# Binding a helical face of an anti-sigma factor antagonist

How can a small protein cover exposed hydrophobic side chains while satisfying the polar and charged groups around them? That is the problem posed by this mostly helical site on an anti-sigma factor antagonist from Pseudonocardiaceae.

Target sequence: MRDLDEEMSVHSQECGGAVVLHVSGEIDQLTVEPLHRELLSALARVRPPEPVVVDLTEVGFFGSAGLNELVTGHLQAELLGTRLSVVAGHREVLRPLAISGLDEQLDVHPTLQAALGA

Starting 73-residue minibinder: PPRRELTREEFDRLIAELRPYVRRFFRAARIVAASGSRALIAEKLAEMRESFAGMQRNIYLIFDLAIDAGDDD

In silico complex, binder last:
């Protein structure tokens, strides 16, 4: 079956020294590569200590490839002297985070405003 | 959603294995971020590599294996 036009997209936005990645669609091993590339680009452009924010509000499926990107992105941000923040408020993302225990380790916020206000 | 059915016992076991790896990884990462000691950093990076491998394996089995087991949506 060929993919729908909503398979996945990532759009970056600079907010002051922070970089926000707006992610939509389904994140799995087949679709994760654009997220990986945009995350590396965001880490290269962010001005520490301002965060890289991964906004998953529009994500409908978030599998292991997505979880792995958040873990590695967190490490990379820490090594650069900044942080990775995650925006998630719905079950499709919050449940994998809770099951894995990553919700207790990552900086997760229910809204983009909250993530940027921290 | 995952396609391959894990038994309740398999699911619970994989979760029980995964969470300690997650805790160890992030604890070690905090030490690396806070440390100026090259020896301690090297030790904790090795710990992070081991725990990350365990995380990846269990995360894959929990969340993605059922997709690879062949059910269509």
């Amino acid at each position: 079956m060929r993919d729908l036009d909503e398979e996945m997209s990532v759009h970056s936005q600079e907010c002051g020294g922070a970089v926000v990645l707006h992610v939509s669609g389904e994140i799995d091993q087949l679709t994760v590569e654009p997220l990986h590339r945009e995350l590396l680009s965001a880490l290269a452009r962010v001005r520490p200590p301002e965060p890289v924010v991964v906004d998953l509000t529009e994500v409908g499926f978030f599998g292991s490839a997505g979880l792995n990107e958040l873990v590695t992105g967190h490490l990379q941000a820490e090594l650069l002297g900044t942080r990775l923040s995650v925006v998630a408020g719905h079950r499709e993302v919050l449940r994998p985070l809770a099951i894995s225990g990553l919700d207790e380790q990552l900086d997760v916020h229910p809204t983009l405003q909250a993530a940027l206000g921290a | 959603p995952p396609r391959r059915e894990l038994t309740r016992e398999e699911f619970d076991r994989l979760i029980a294995e995964l969470r300690p790896y997650v805790r160890r990884f992030f604890r070690a990462a905090r030490i690396v971020a806070a440390s100026g000691s090259r020896a301690l950093i090297a030790e904790k990076l090795a710990e992070m590599r081991e725990s990350f491998a365990g995380m990846q394996r269990n995360i894959y089995l929990i969340f993605d294996l059922a997709i690879d087991a062949g059910d269509d949506d």

Every structure and binding effect described here is computed, not measured. Each round mutates the parent sequence, the best design so far, and its mutations carry forward only where stated.

## The two helices and the loop

Round 1. Following Y60D+F63V+D68T, how does predicted binding compare with the parent sequence?

Result: It is worse. In the parent, F63 rests against target L67, P96 and I99, while Y60 and D68 only graze the target. Valine may underfill that hydrophobic patch, but the variant has no reliable pose and no mutation is isolated.

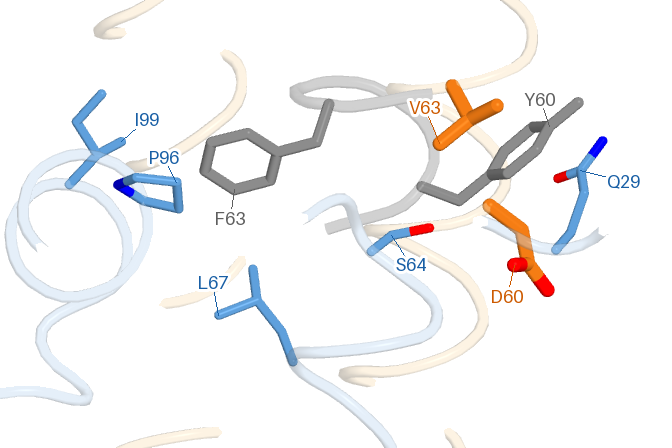
F63V and Y60D overlaid on the parent's pose near target Q29, L67, P96 and I99, with old side chains gray, new ones orange and target residues blue. Each close-up shows one of several predicted models, with close polar atoms joined by dashes; only those that persist from model to model count as bonds in the text.

Round 2. What does L18Q+A33G+M48Y do to the modelled interaction?

Result: It loosens it. Binder L18 originally meets target S100, and M48 meets target L75. The new contacts are uncertain; added polarity, extra bulk or a helix-weakening glycine could each contribute.

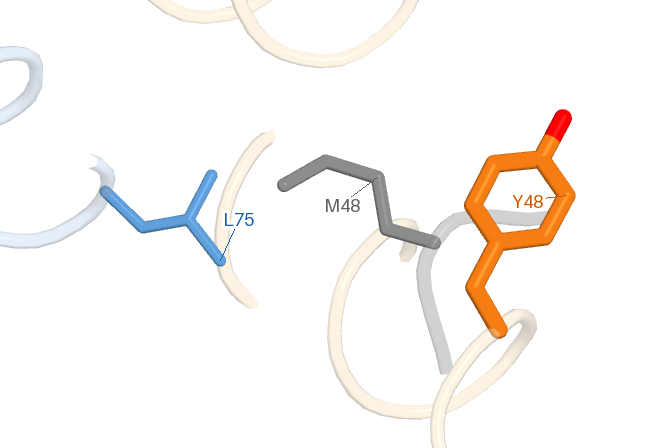
M48Y beside target L75.

Round 3. Would F25Q+D68Y be expected to mature affinity?

Result: No, predicted affinity erodes. The parent's F25 covers target V71 and L75. Polar glutamine probably suits them poorly, although the variant cannot be placed confidently and the loop mutation may also matter.

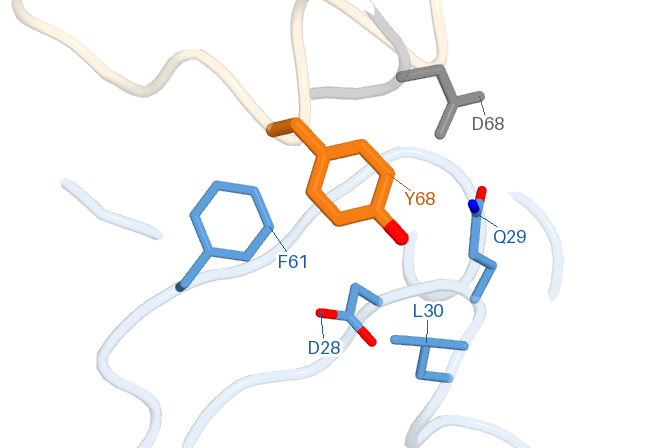
D68Y overlaid on the parent's pose near target D28, Q29, L30 and F61.

Round 4. After R19W+D64L+D68Q, how does predicted binding compare?

Result: It is far worse. In the parent, R19 hydrogen-bonds to the backbone of target A98 and I99, and D64 to the backbone and side chain of target S64. No dependable pose emerges, but leucine's side chain cannot make such bonds and tryptophan mimics arginine poorly, which may explain the loss.

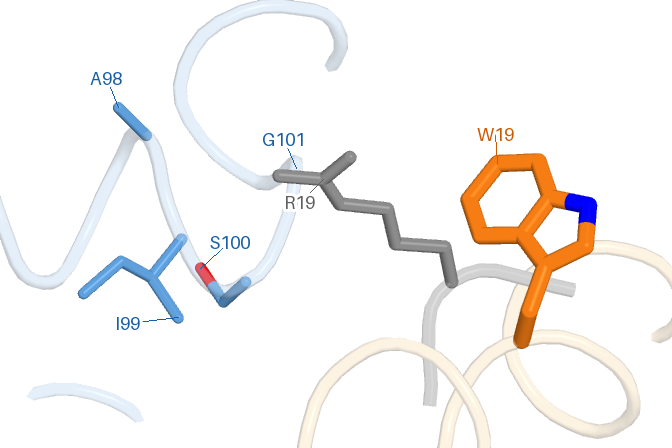
R19W overlaid on the parent's pose near target A98, I99 and S100.

## Along the target helix from S64 to L79

Round 5. What does A29W+I59A do to the modelled interaction?

Result: It tightens it greatly, and both mutations enter the parent sequence. Where A29 has no lasting contact, W29 lies against target L75 and L79 and hydrogen-bonds to target E78. An indole, with its broad face and NH donor, plausibly suits this mixed surface. The smaller A59 keeps target S64 but releases L67.

Elsewhere, binder V22, F52 and Y60 gain target L102, N68 and Q29 respectively, while binder F11 and M48 lose target I99 and L75. Neither mutation can take sole credit.

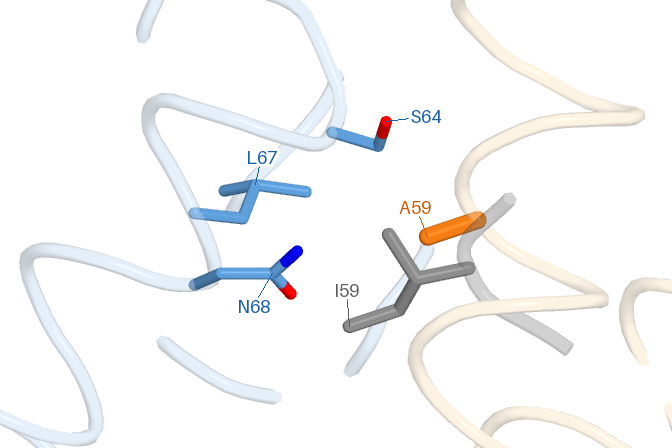
I59A beside target S64, L67 and N68.

Round 6. Would A33K count as affinity-maturing?

Result: Yes, predicted affinity improves, and K33 is kept. Alanine has no steady partner here, whereas lysine forms a salt bridge with target E78, the likely source of the gain. Binder M55 also picks up target N68.

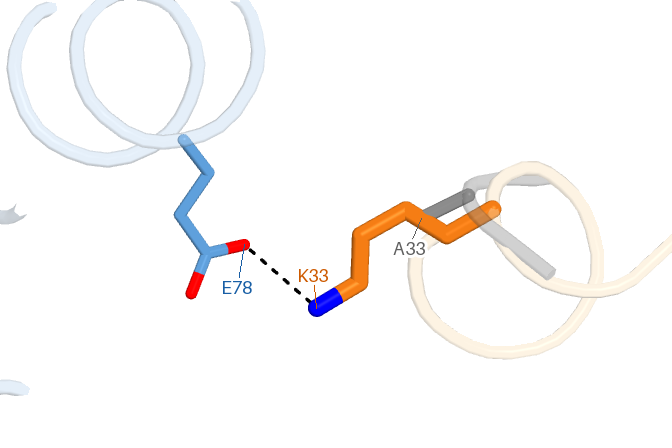
A33K beside target E78.

Round 7. Following M55I+N58H+A59T, how is the binder predicted to fare?

Result: It binds comparably. M55 contacts target N68 and V71, but I55 only brushes N68. T59 keeps target S64 and adds L67, while position 58 stays unengaged. Small losses and gains may cancel.

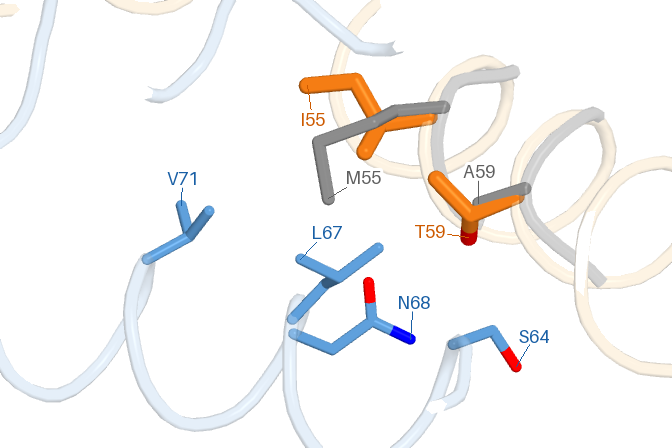
A59T and M55I near target S64, L67, N68 and V71.

## Around target R95 and I99

Round 8. What does I15V+P20A+I67P do to the computed interaction?

Result: It tightens it, and all three carry forward. V15 retains isoleucine's contact with target I99, and position 20 has no steady partner either way. Unlike I67, P67 makes a backbone hydrogen bond to target R95. That arginine also gains a bond to the binder's A69 backbone and a salt bridge with its D71, while binder M55 loses target N68. A better-placed loop is plausible, but no mutation is isolated.

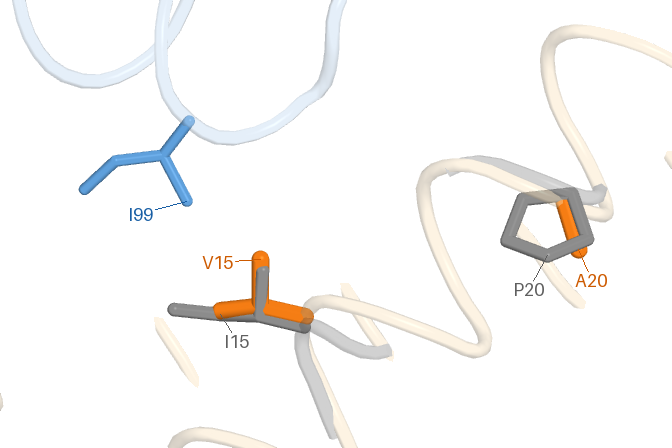
I15V and P20A, shown with target I99.

Round 9. Would Q56H+G70W be expected to mature affinity?

Result: No, predicted affinity stays flat. Position 56 trades packing against target N68 for a hydrogen bond to it. W70 skims target R95, where glycine has no steady contact, and binder F63 loses target S100. The added ring apparently finds little to cover.

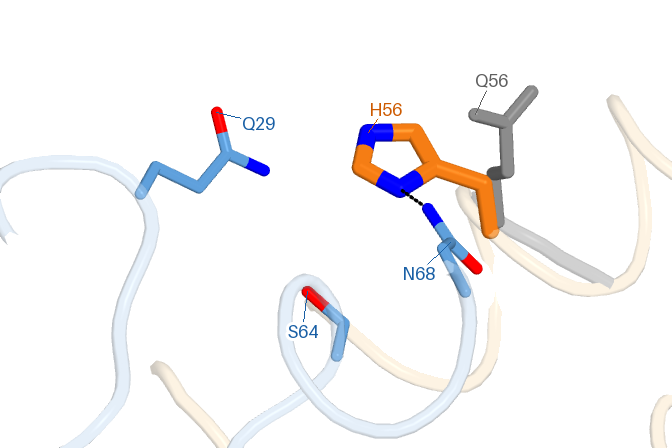
Q56H near target Q29, S64 and N68.

## The patch around target V71

Round 10. After F26Q+F52G, how does predicted binding compare with the parent sequence?

Result: It is far worse. The parent's F26 nestles among target V71, H74, L102 and Q105, and its F52 covers target N68, V71 and T72. Removing both rings probably strips away central packing, though the variant's pose is unresolved.

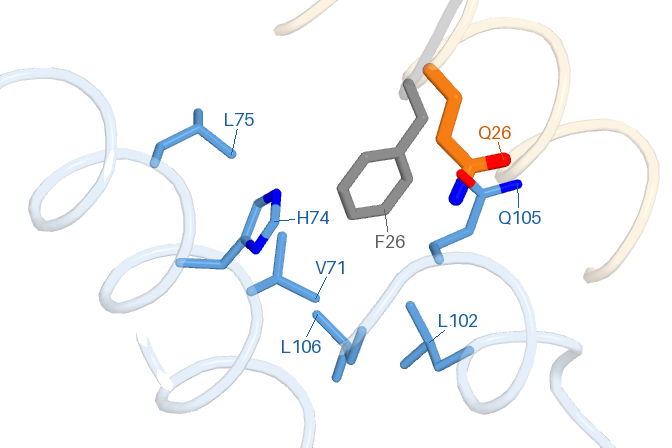
F26Q overlaid on the parent's pose near target V71, H74, L102 and Q105.

Round 11. What does V22T+F52H+Y60Q do to the modelled interaction?

Result: Nothing notable; it holds. T22 keeps target L102 and adds a hydrogen bond to the target's S100 backbone. H52 exchanges phenylalanine's packing for a hydrogen bond to target N68, and Q60 leaves target Q29 to graze S64. Binder F26 gains target L106, while binder R19, M55 and F63 lose some packing. The new bonds may offset those losses.

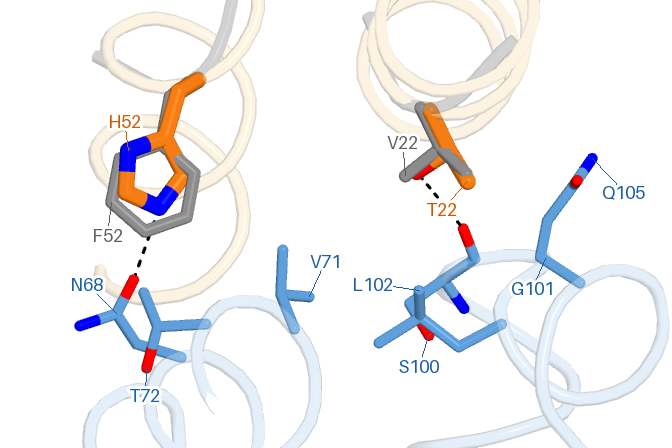
V22T and F52H near target N68, V71, T72, S100 and L102.

Round 12. Would M55E count as affinity-maturing?

Result: No, predicted affinity erodes sharply. Methionine lies against target V71, whereas glutamate finds no stable partner. Binder F52 and A59 lose target T72 and S64, and new contacts from binder I41 and L45 to target L79 and L75 do not compensate. Since isoleucine is tolerated in round 7, charge beside a hydrophobic surface is the likely problem.

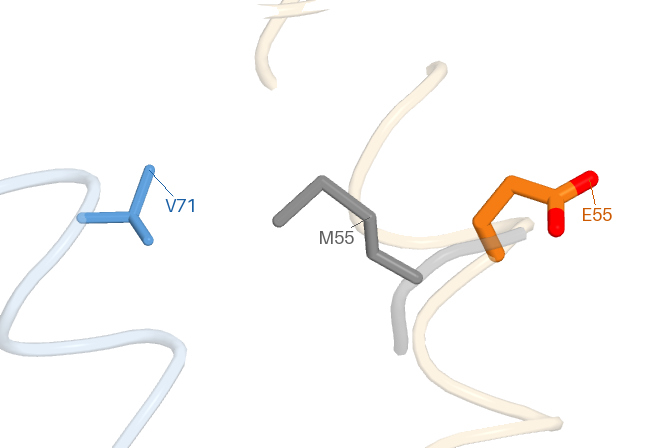
M55E beside target V71.

## The second helix, the loop and their neighbours

Round 13. Following A59S, how is the binder predicted to fare?

Result: It binds comparably. Both small side chains sit against target S64, and the hydroxyl seems to add little.

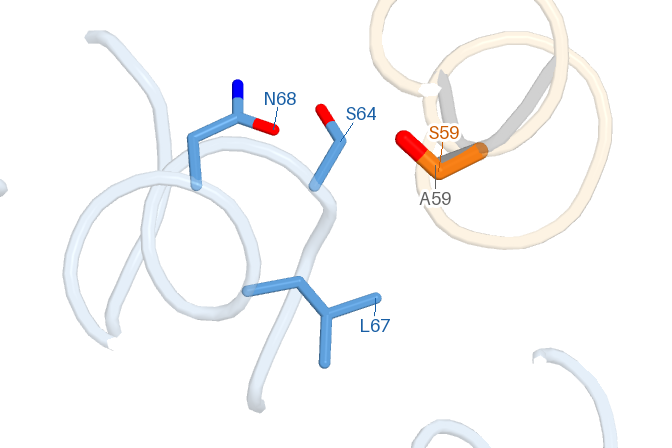
A59S near target S64, L67 and N68.

Round 14. What does P67A do to the computed interaction?

Result: The interaction holds. Position 67 loses its backbone bond to target R95, binder D71 its salt bridge with target R91, and binder F63 its contact with target S100. These contacts appear dispensable, which cautions against crediting proline alone for round 8.

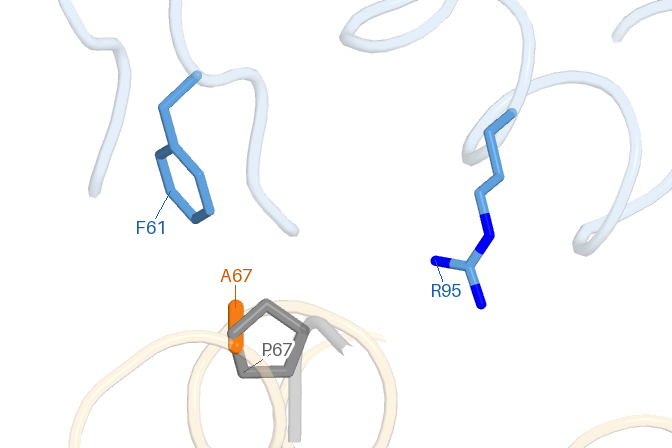
P67A near target F61 and R95.

Round 15. Would F52L+A59S be expected to mature affinity?

Result: No, predicted affinity stays level. L52 only brushes target N68 and V71, which phenylalanine covers along with T72. S59 keeps target S64, and binder Q56 gains a hydrogen bond to target N68. As in round 11, F52 looks replaceable.

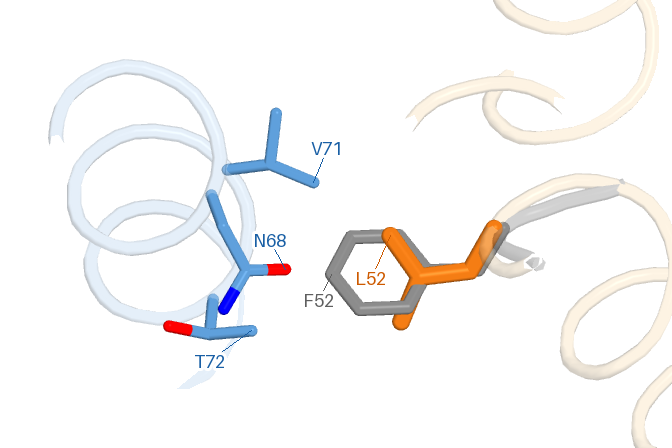
F52L near target N68, V71 and T72.

Round 16. After R19Y+F26Y+P67Y, how does predicted binding compare?

Result: It is far worse. In the parent, R19 bonds to the target backbone at A98 and I99, F26 fits between target V71 and L102, and P67 bonds to target R95. Tyrosine might disrupt arginine's bonds, bury a hydroxyl or crowd the loop; without a trustworthy pose, the cause stays open.

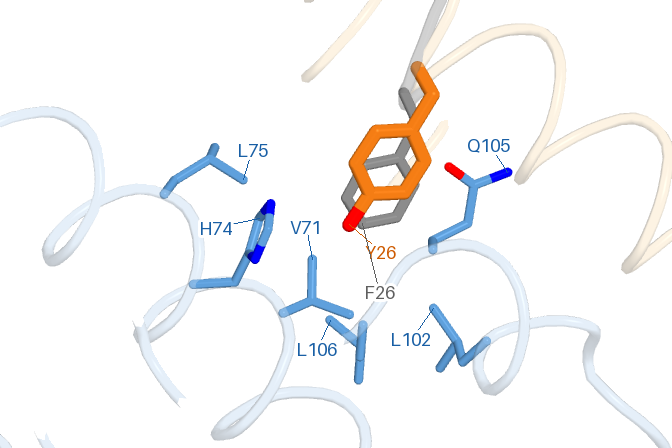
F26Y overlaid on the parent's pose near target V71, H74, L102 and Q105.

## What this target wants from a binder

The best design comes from round 8. It carries I15V+P20A+A29W+A33K+I59A+I67P and is predicted to bind far better than the start, with a confidently modelled interface.

Final sequence: PPRRELTREEFDRLVAELRAYVRRFFRAWRIVKASGSRALIAEKLAEMRESFAGMQRNAYLIFDLAPDAGDDD

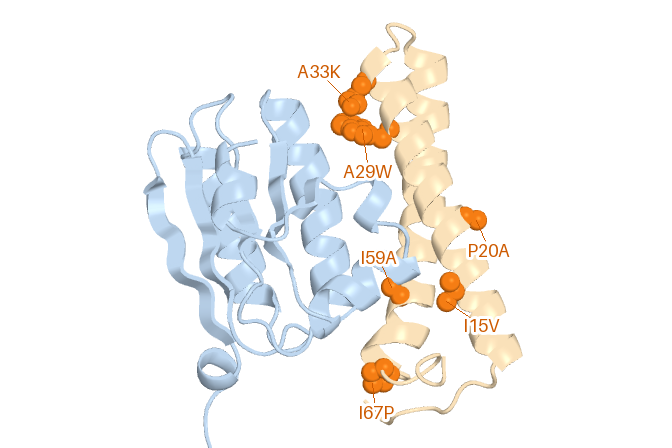
The final complex, with the target pale blue, the binder pale orange and side chains that differ from the start as orange spheres.

The predictions favor a hydrophobic centre, with binder F25, F26 and M55 around target V71, and binder F63 against target L67, P96 and I99. Around it they favor matched polar partners: binder R19 for the target's A98 and I99 backbone, D64 for target S64, K33 for target E78, and a loop that reaches target R95. Binder W29 over target L75 and L79 is favored together with a small residue at 59.

Binder positions 52, 56 and 67 tolerate some variation. The clearest thing to avoid is glutamate at 55. With less certainty, because those mutations come in combinations, the predictions also discourage replacing R19 or D64, shrinking F63, or making F25 or F26 more polar.